Mutational analysis of a nanobody designed against a Photobacterium c-type cytochrome

The surface covered by the binder, a nanobody (VHH), lay mostly on helices of a c-type cytochrome from Photobacterium and extended onto nearby loops. It combined aromatic and aliphatic side chains with polar and acidic ones. All structures and all effects on binding described here were computed with a model, and none was measured. Residues are numbered sequentially along each chain, without an antibody numbering scheme.

Target sequence, possibly a single domain: MSNVFNTRPAKAGGWLGVCLMLLSGSIQAKTEEEAKAQIKQDLIGFCADCHGRNGVSELKNVPNLRAQPPEYLKAQLLAFRSQQRTSSFMDAFIYQIDDAQIEQAVAHFSSQPSALEGKPVWRGEKWPGDMAAGEQLAYVGNVATEVPACVACHGPSGIGVEPGFPRLAGQKPQYMINQLKAWQAGERPPGPLGVMSAIAKSMTDDEIVAVSHYFAQLGGEQ

Starting nanobody: EVQLVESGGGVVQPGGSLRLSCAASGFTFDILYMSWVRQAPGKGPEWVSRIFIILGRTYYADSVKGRFTISRDNSKNTLYLQMNSLRPEDTALYYCARWLLGKIYFDSSSQGTLVTVSS

The predicted pose of the binder on its target:
């Protein structure tokens, strides 16, 4: 009789092979669950890696979130999730969080105290006086190009106005420059009634830079 | 394509030390996080440590805090896990993982490195 029945699987190889096959498919699925679990366990910590725990970023292209109007923050997070607004960093994160986590992040950052409230500087009898270009654009605008005063919508010193006008005071200057240029290029949705897109398209590059640096300097304590 | 190669595992007595390495090939500047994950025989994967690449902030599971240190050598594109005061419950297959820019999943395509803590 031929002995065609004496082949036995290698016990060590079979055991190791079975473990490897189970681990490869199982590891991918469990790693994705682990990422969501880590975010659920410490949502604010993940936000804070880029934005700072108190909403003051250490990164020049990442916006401060401190004291932003809560409805503005929520609208931006929903705009990222719907891909109406895009960012390779925010896009990577927003799909990992649900509506309850969005509300948690909004509540945390919008409630962070502001260290500076900024005040208009009175410059004697002539309004606006001799202002730097950024301050003049912020408080007066540019009549010739139909750029309105920024504070007419964004509030005194650019501290923001609920529900939809974000705080500009203390925001990163490169972030504000990037957003104004994105509106000029049609790369960011125009916002309520198209206002920021229309304003940005009326601004020169020099005006964008000057006003962004003006508001950026208002966020720190002297 | 980014590939991850773990090394530095072995057999060590309780209280001993090992240093794991994870060599990455490809680009790393579009990675937000790298992490170590371990899986003991018969258990699910357990997150061990994470580093935020841009600013170098480090995070640890409570079970390893104070004993393990994650670090990175940018010049060698290599992630490390220094493991001190090893215990038998640290016995596991250790993997490194990454988040790609624009993606939210850990990449676990590597084969891992085995750490055995026994007398």
């Amino acid at each position: 009789m031929s002995n065609v029945f004496n082949t036995r699987p290698a016990k060590a190889g079979g055991w190791l092979g079975v473990c490897l096959m189970l681990l490869s498919g199982s590891i991918q699925a469990k790693t994705e669950e682990e990422a969501k679990a880590q975010i659920k366990q410490d949502l604010i910590g993940f936000c804070a890696d880029c934005h700072g725990r108190n909403g003051v970023s250490e990164l020049k292209n990442v916006p401060n979130l401190r004291a932003q109007p809560p409805e503005y923050l929520k609208a931006q997070l929903l705009a990222f999730r719907s891909q109406q607004r895009t960012s390779s960093f925010m896009d990577a994160f927003i799909y990992q969080i649900d509506d309850a986590q969005i509300e948690q992040a909004v509540a945390h950052f919008s409630s962070q105290p502001s260290a500076l409230e900024g005040k208009p500087v009175w410059r004697g009898e002539k309004w606006p006086g001799d202002m730097a270009a950024g301050e003049q654009l912020a408080y007066v605008g540019n009549v010739a190009t139909e750029v309105p005063a920024c504070v007419a919508c964004h509030g005194p010193s650019g501290i923001g106005v609920e529900p939809g006008f974000p705080r500009l005071a203390g925001q990163k200057p490169q972030y504000m420059i990037n957003q104004l240029k994105a509106w000029q290029a049609g790369e960011r949705p125009p916002g309520p009634l198209g206002v920021m897109s229309a304003i940005a398209k009326s601004m020169t590059d020099d005006e964008i830079v000057a006003v962004s640096h003006y508001f950026a300097q208002l966020g720190g304590e002297q | 394509e980014v590939q991850l190669v773990e090394s530095g595992g072995g057999v060590v007595q309780p209280g001993g030390s090992l240093r794991l390495s994870c060599a990455a090939s490809g680009f790393t500047f579009d990675i937000l996080y790298m992490s170590w994950v371990r899986q003991a025989p018969g258990k699910g994967p357990e997150w061990v440590s994470r580093i935020f690449i841009i600013l170098g902030r480090t995070y640890y599971a409570d079970s390893v805090k104070g004993r393990f240190t994650i670090s990175r050598d940018n010049s060698k594109n290599t992630l490390y896990l220094q493991m001190n005061s090893l215990r038998p419950e640290d016995t596991a297959l250790y993997y490194c993982a990454r988040w790609l820019l624009g993606k939210i999943y850990f990449d676990s395509s590597s084969q891992g490195t085995l750490v055995t803590v026994s007398s």

In the starting model, binder Tyr33, Arg50 and Trp99 gathered around target Phe46, while binder Tyr33, Phe52, Arg57 and Tyr59 met target Asp49. Each candidate was made from the incumbent, the best design up to that point, and compared with it.

The first candidate carried Ile54Pro, replacing an isoleucine that rested on Leu59 in a target loop. The mutation was computed to be favorable, and this design became the incumbent. Pro54 only grazed Leu59, but binder Phe52 now reached that residue, and binder Ile31 took over from its neighbor Leu32 against target Phe89. Proline may have restrained the binder loop in a shape that suited the surrounding contacts.

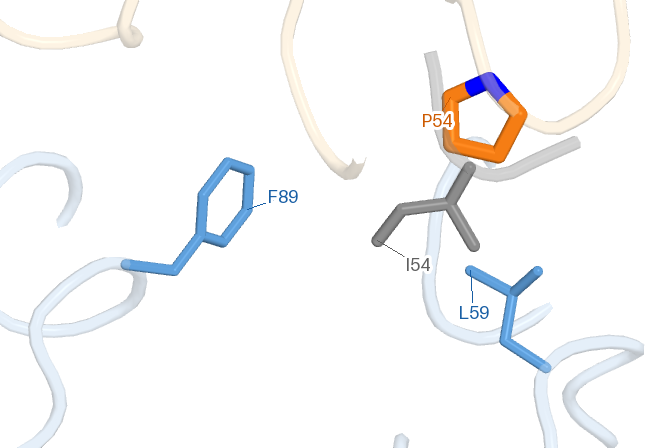
Ile54Pro with target Leu59 and Phe89, showing the old side chain in gray, the new one in orange and target residues in blue. Dashes in these pictures mark polar contacts in a single prediction; the text goes by what most predictions agree on, which may be fewer bonds.

Trp99Ser removed an indole that lay against target Ala35, Gln38 and Phe46. Predicted affinity was much lower. The serine kept no consistent contact, the pose changed, and binder Tyr33 also left Phe46. New contacts elsewhere apparently could not replace a large ring filling the space beside these helical residues.

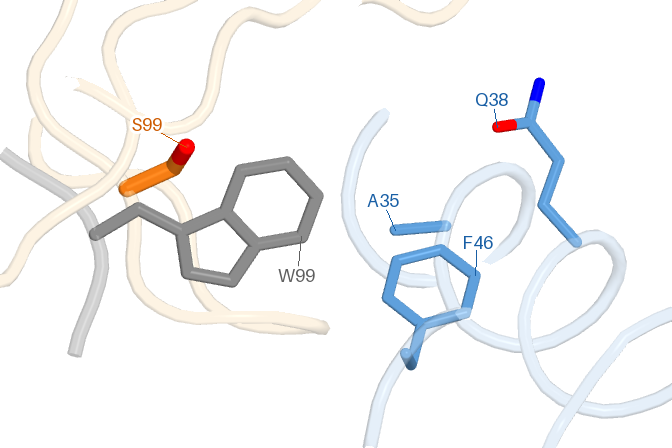
Trp99Ser with target Ala35, Gln38 and Phe46.

Ile104Met altered a residue that touched target Thr31 and Glu32 and hydrogen-bonded through its backbone to target Gln28. The calculation favored this candidate, which became the incumbent, carrying both Pro54 and Met104. In the adjusted pose, methionine retained only the Thr31 contact, so the contacts alone did not explain the gain.

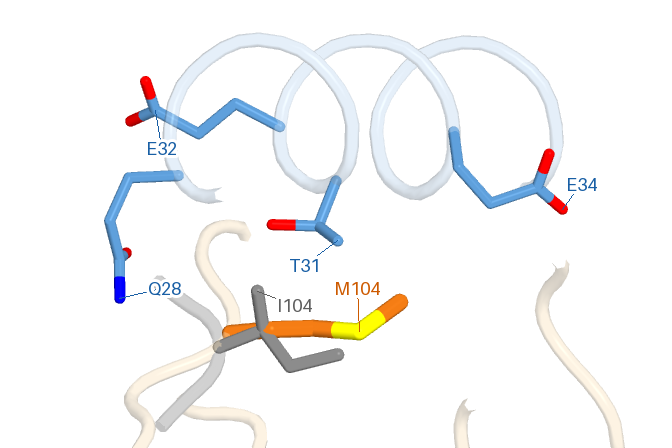
Ile104Met with target Gln28, Thr31, Glu32 and Glu34.

Leu55Trp enlarged a side chain lying against Glu58 and Leu59 in the target loop. The modelled interaction became weaker, and leucine was kept. Tryptophan preserved both contacts and reached target Asp49 as well, but the binder moved, suggesting that the extra bulk came at some cost to the overall fit.

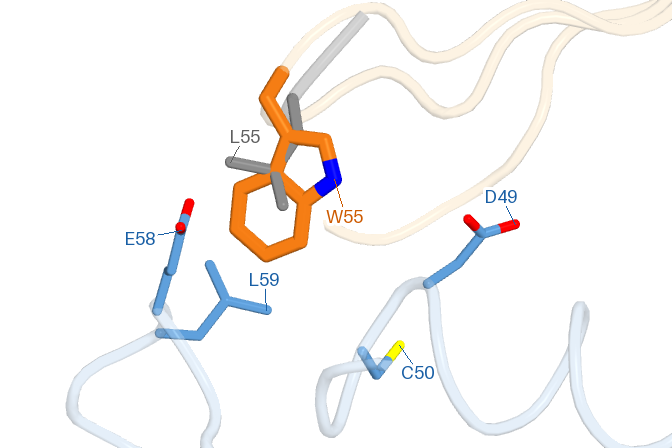
Leu55Trp with target Asp49, Cys50, Glu58 and Leu59.

Tyr33Arg replaced a tyrosine that packed against target Phe46 and Asp49 and hydrogen-bonded to the latter. It was strongly disfavored by the calculation. Arginine still touched both residues, forming a salt bridge with Asp49 and a hydrogen bond to the Phe46 backbone. However, the binder repositioned, and among other changes its Arg50 exchanged a hydrogen bond to target Gln38 for a salt bridge with target Asp42. The new charge pairs probably did not compensate for the lost ring and the rearrangement.

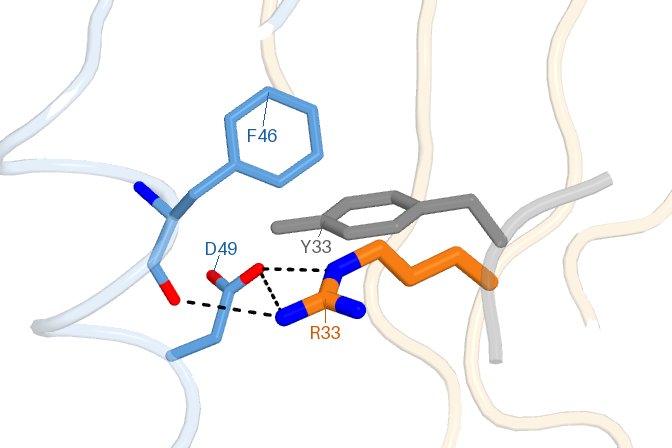
Tyr33Arg with target Phe46 and Asp49.

In Leu55Gly, the side chain touching target Glu58 and Leu59 was removed altogether. This candidate was expected to be a much weaker binder. Glycine held no lasting contact, and the pose was altered. Together with the tryptophan result, this suggested that a medium-sized nonpolar group suited the position, although glycine may also have loosened the binder loop.

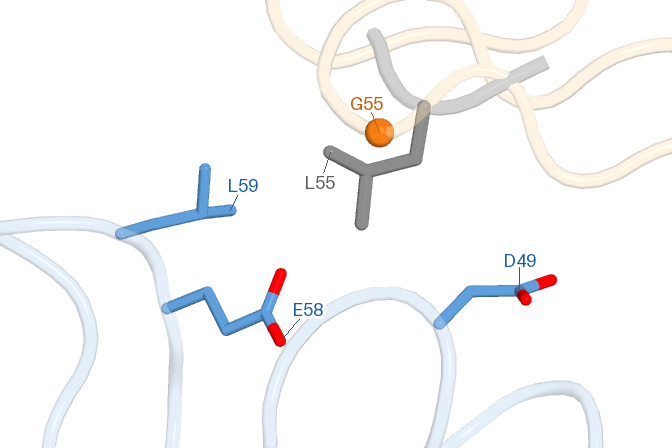
Leu55Gly with target Asp49, Glu58 and Leu59.

Phe52Tyr added a hydroxyl to a ring seated against target Asp49, Cys50 and Leu59. Predicted affinity was lower than the incumbent's. Tyrosine stayed against Asp49 and Cys50 but lost Leu59 as the binder moved, perhaps because the site had little room for a polar extension.

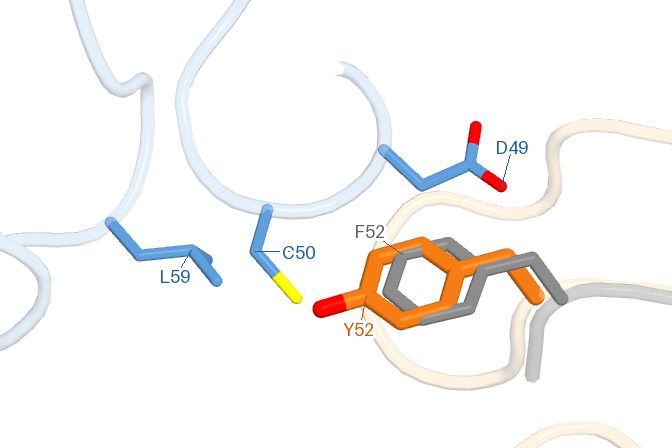
Phe52Tyr with target Asp49, Cys50 and Leu59.

Tyr59Lys changed the other binder tyrosine that leaned on target Asp49 and hydrogen-bonded to it. The modelled interaction was essentially unchanged, and the incumbent was retained. Despite its complementary charge, lysine found no regular partner in the resulting pose. The tyrosine's bond thus appeared dispensable, possibly because other binder residues also engaged Asp49.

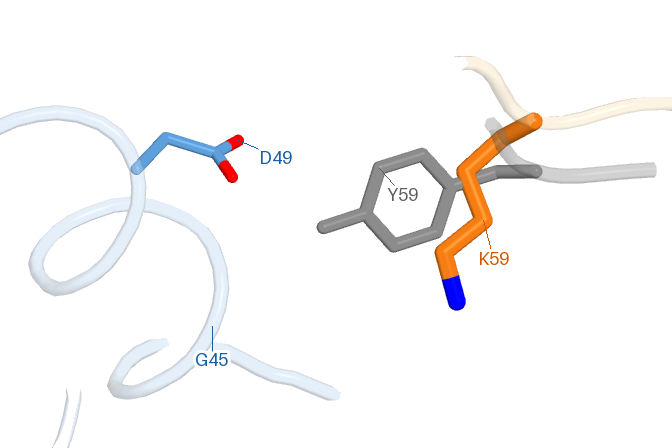
Tyr59Lys with target Gly45 and Asp49.

Arg50Pro replaced the arginine that hydrogen-bonded to target Gln38 and lay against target Phe46. The mutation was computed to be highly unfavorable. The binder could not be placed with confidence, so no new contacts could be assigned. Proline lacks arginine's reach and hydrogen-bond donors, and it might also have disturbed the backbone.

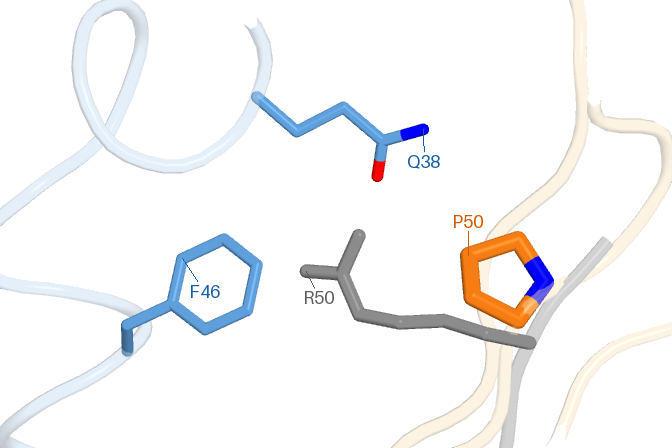
Arg50Pro laid onto the incumbent's pose, with target Gln38 and Phe46.

Arg50Met put a flexible, nonpolar chain in place of the same arginine beside target Gln38 and Phe46. Predicted affinity was again far lower, and no reliable pose emerged. Because methionine is easily accommodated by most backbones, the loss of arginine seemed a likelier common cause than any distortion peculiar to proline.

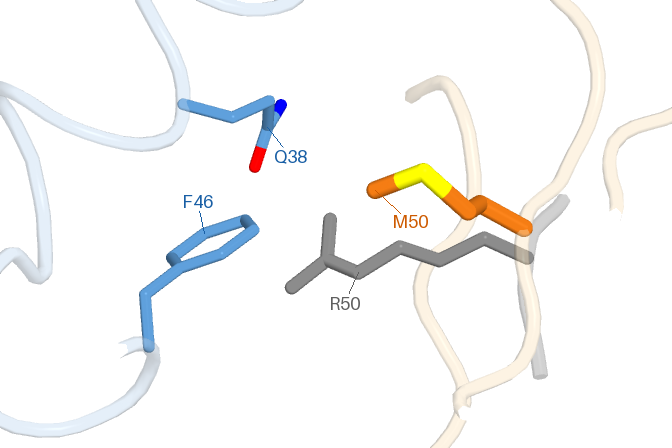
Arg50Met with target Gln38 and Phe46.

Gly102Asp introduced a charged side chain where glycine had only brushed target Glu32, Ala35, Ile39, Ala92 and Gln96. The calculation showed no clear preference, and glycine was kept. Aspartate settled against Gln96 with a change of pose. The position seemed to have room for it but to offer little net benefit.

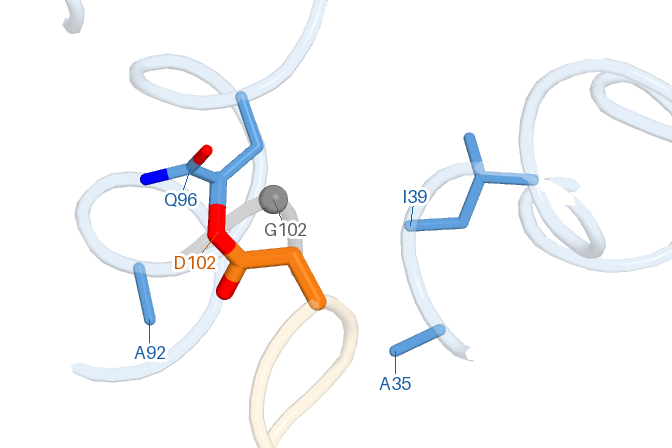
Gly102Asp with target Ala35, Ile39, Ala92 and Gln96.

Arg50Thr substituted a short, polar residue for the arginine spanning target Gln38 and Phe46. The modelled interaction became much weaker, and the binder's placement was uncertain. Threonine can donate a hydrogen bond, but it was probably too short to bridge the same partners.

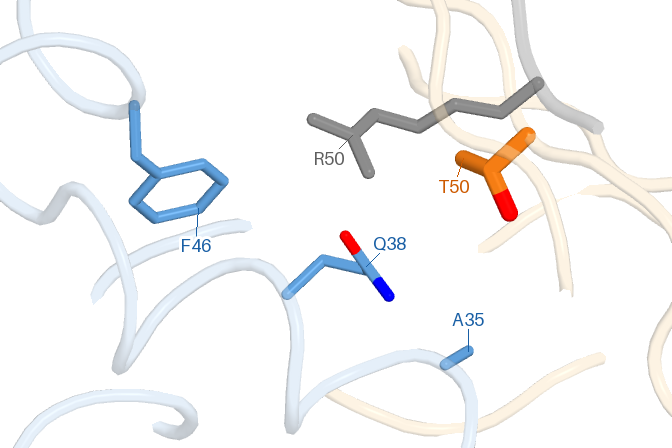
Arg50Thr with target Ala35, Gln38 and Phe46.

Arg50Gln placed a neutral amide, longer than threonine, at that contact with target Gln38 and Phe46. It too was strongly disfavored by the calculation and gave no trustworthy pose. The four substitutions together suggested a need for arginine's combination of length and a flat, charged, hydrogen-bonding tip, without showing which property mattered most.

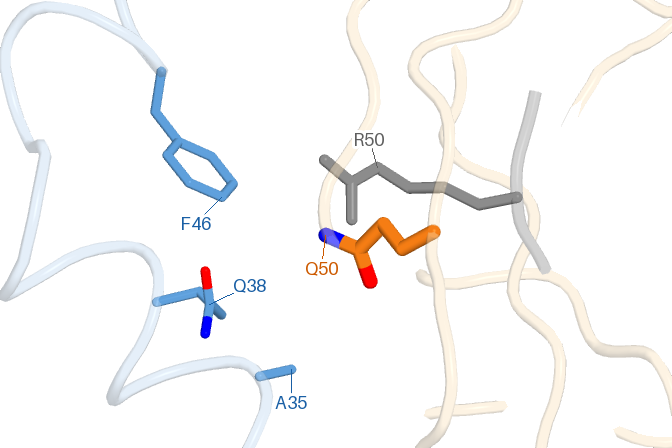
Arg50Gln with target Ala35, Gln38 and Phe46.

Ile31Ser exchanged an isoleucine touching target Leu59 and Phe89 for a small polar residue. The candidate was expected to be a weaker binder. Serine made no persistent contact; as the pose changed, binder Leu32 returned to Phe89 and the backbone of binder Met104 hydrogen-bonded to target Gln28. These gains apparently fell short of replacing the hydrophobic bridge.

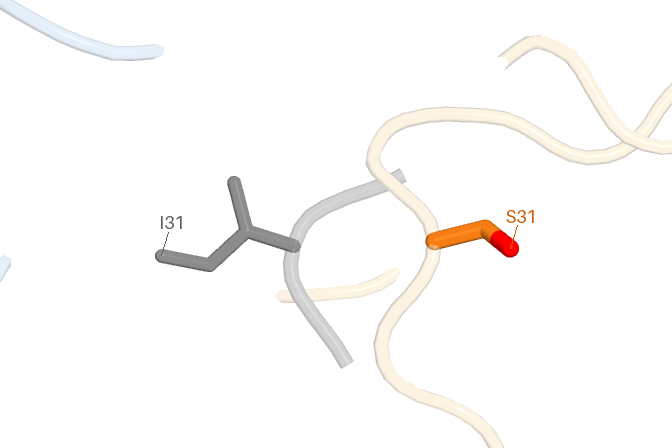
Ile31Ser with the incumbent laid onto the new pose and no target residue near enough to be drawn.

Phe52Lys replaced the ring against target Asp49, Cys50 and Leu59 with a flexible, positively charged chain. Predicted affinity was much lower, and the complex was too uncertain for contacts to be read. As with tyrosine, the likely explanation was a preference for a fully nonpolar side chain, despite the nearby aspartate.

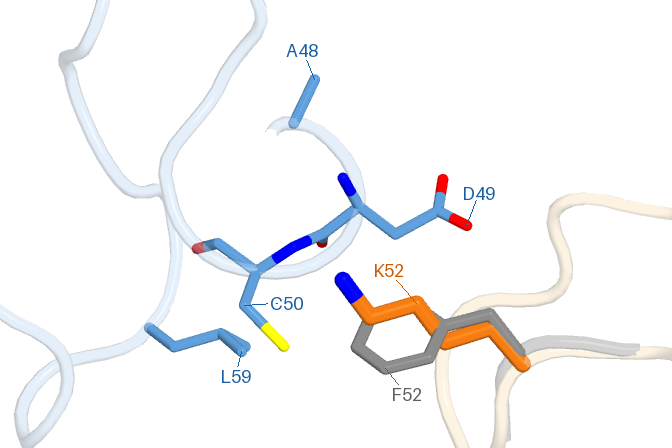
Phe52Lys laid onto the incumbent's pose, with target Ala48, Asp49, Cys50 and Leu59.

The best design overall was Ile54Pro/Ile104Met. It was expected to be a much stronger binder than the starting nanobody, although its interface was predicted with only moderate confidence.

Final nanobody: EVQLVESGGGVVQPGGSLRLSCAASGFTFDILYMSWVRQAPGKGPEWVSRIFIPLGRTYYADSVKGRFTISRDNSKNTLYLQMNSLRPEDTALYYCARWLLGKMYFDSSSQGTLVTVSS

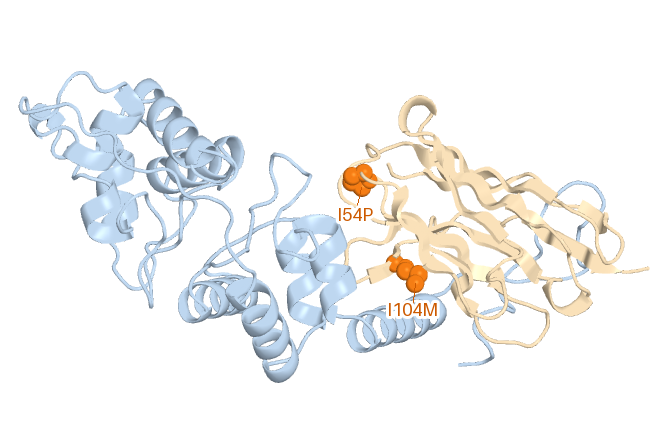
The whole final complex, with the target in pale blue, the binder in pale orange and the Ile54Pro/Ile104Met side chains as orange spheres.

Taken together, the predictions favored a binder that engaged target Gln38, Phe46 and Asp49 through arginine at position 50 and the aromatic rings of Tyr33 and Trp99. Around target Leu59 they favored nonpolar side chains of suitable size: Phe52, Leu55 and Ile31, the last also reaching target Phe89. Proline was preferred to isoleucine at binder position 54, as was methionine at 104, although neither added direct contacts. Binder positions 59 and 102 each tolerated the one substitution tried, and the remaining contact positions went untested. The changes to avoid, by these calculations, were replacing Arg50, stripping the bulk from Trp99 or Ile31, making Phe52 more polar, and making Leu55 much larger or smaller. Adding positive charge near target Asp49 brought no predicted gain at binder position 59 and a large predicted loss at positions 33 and 52.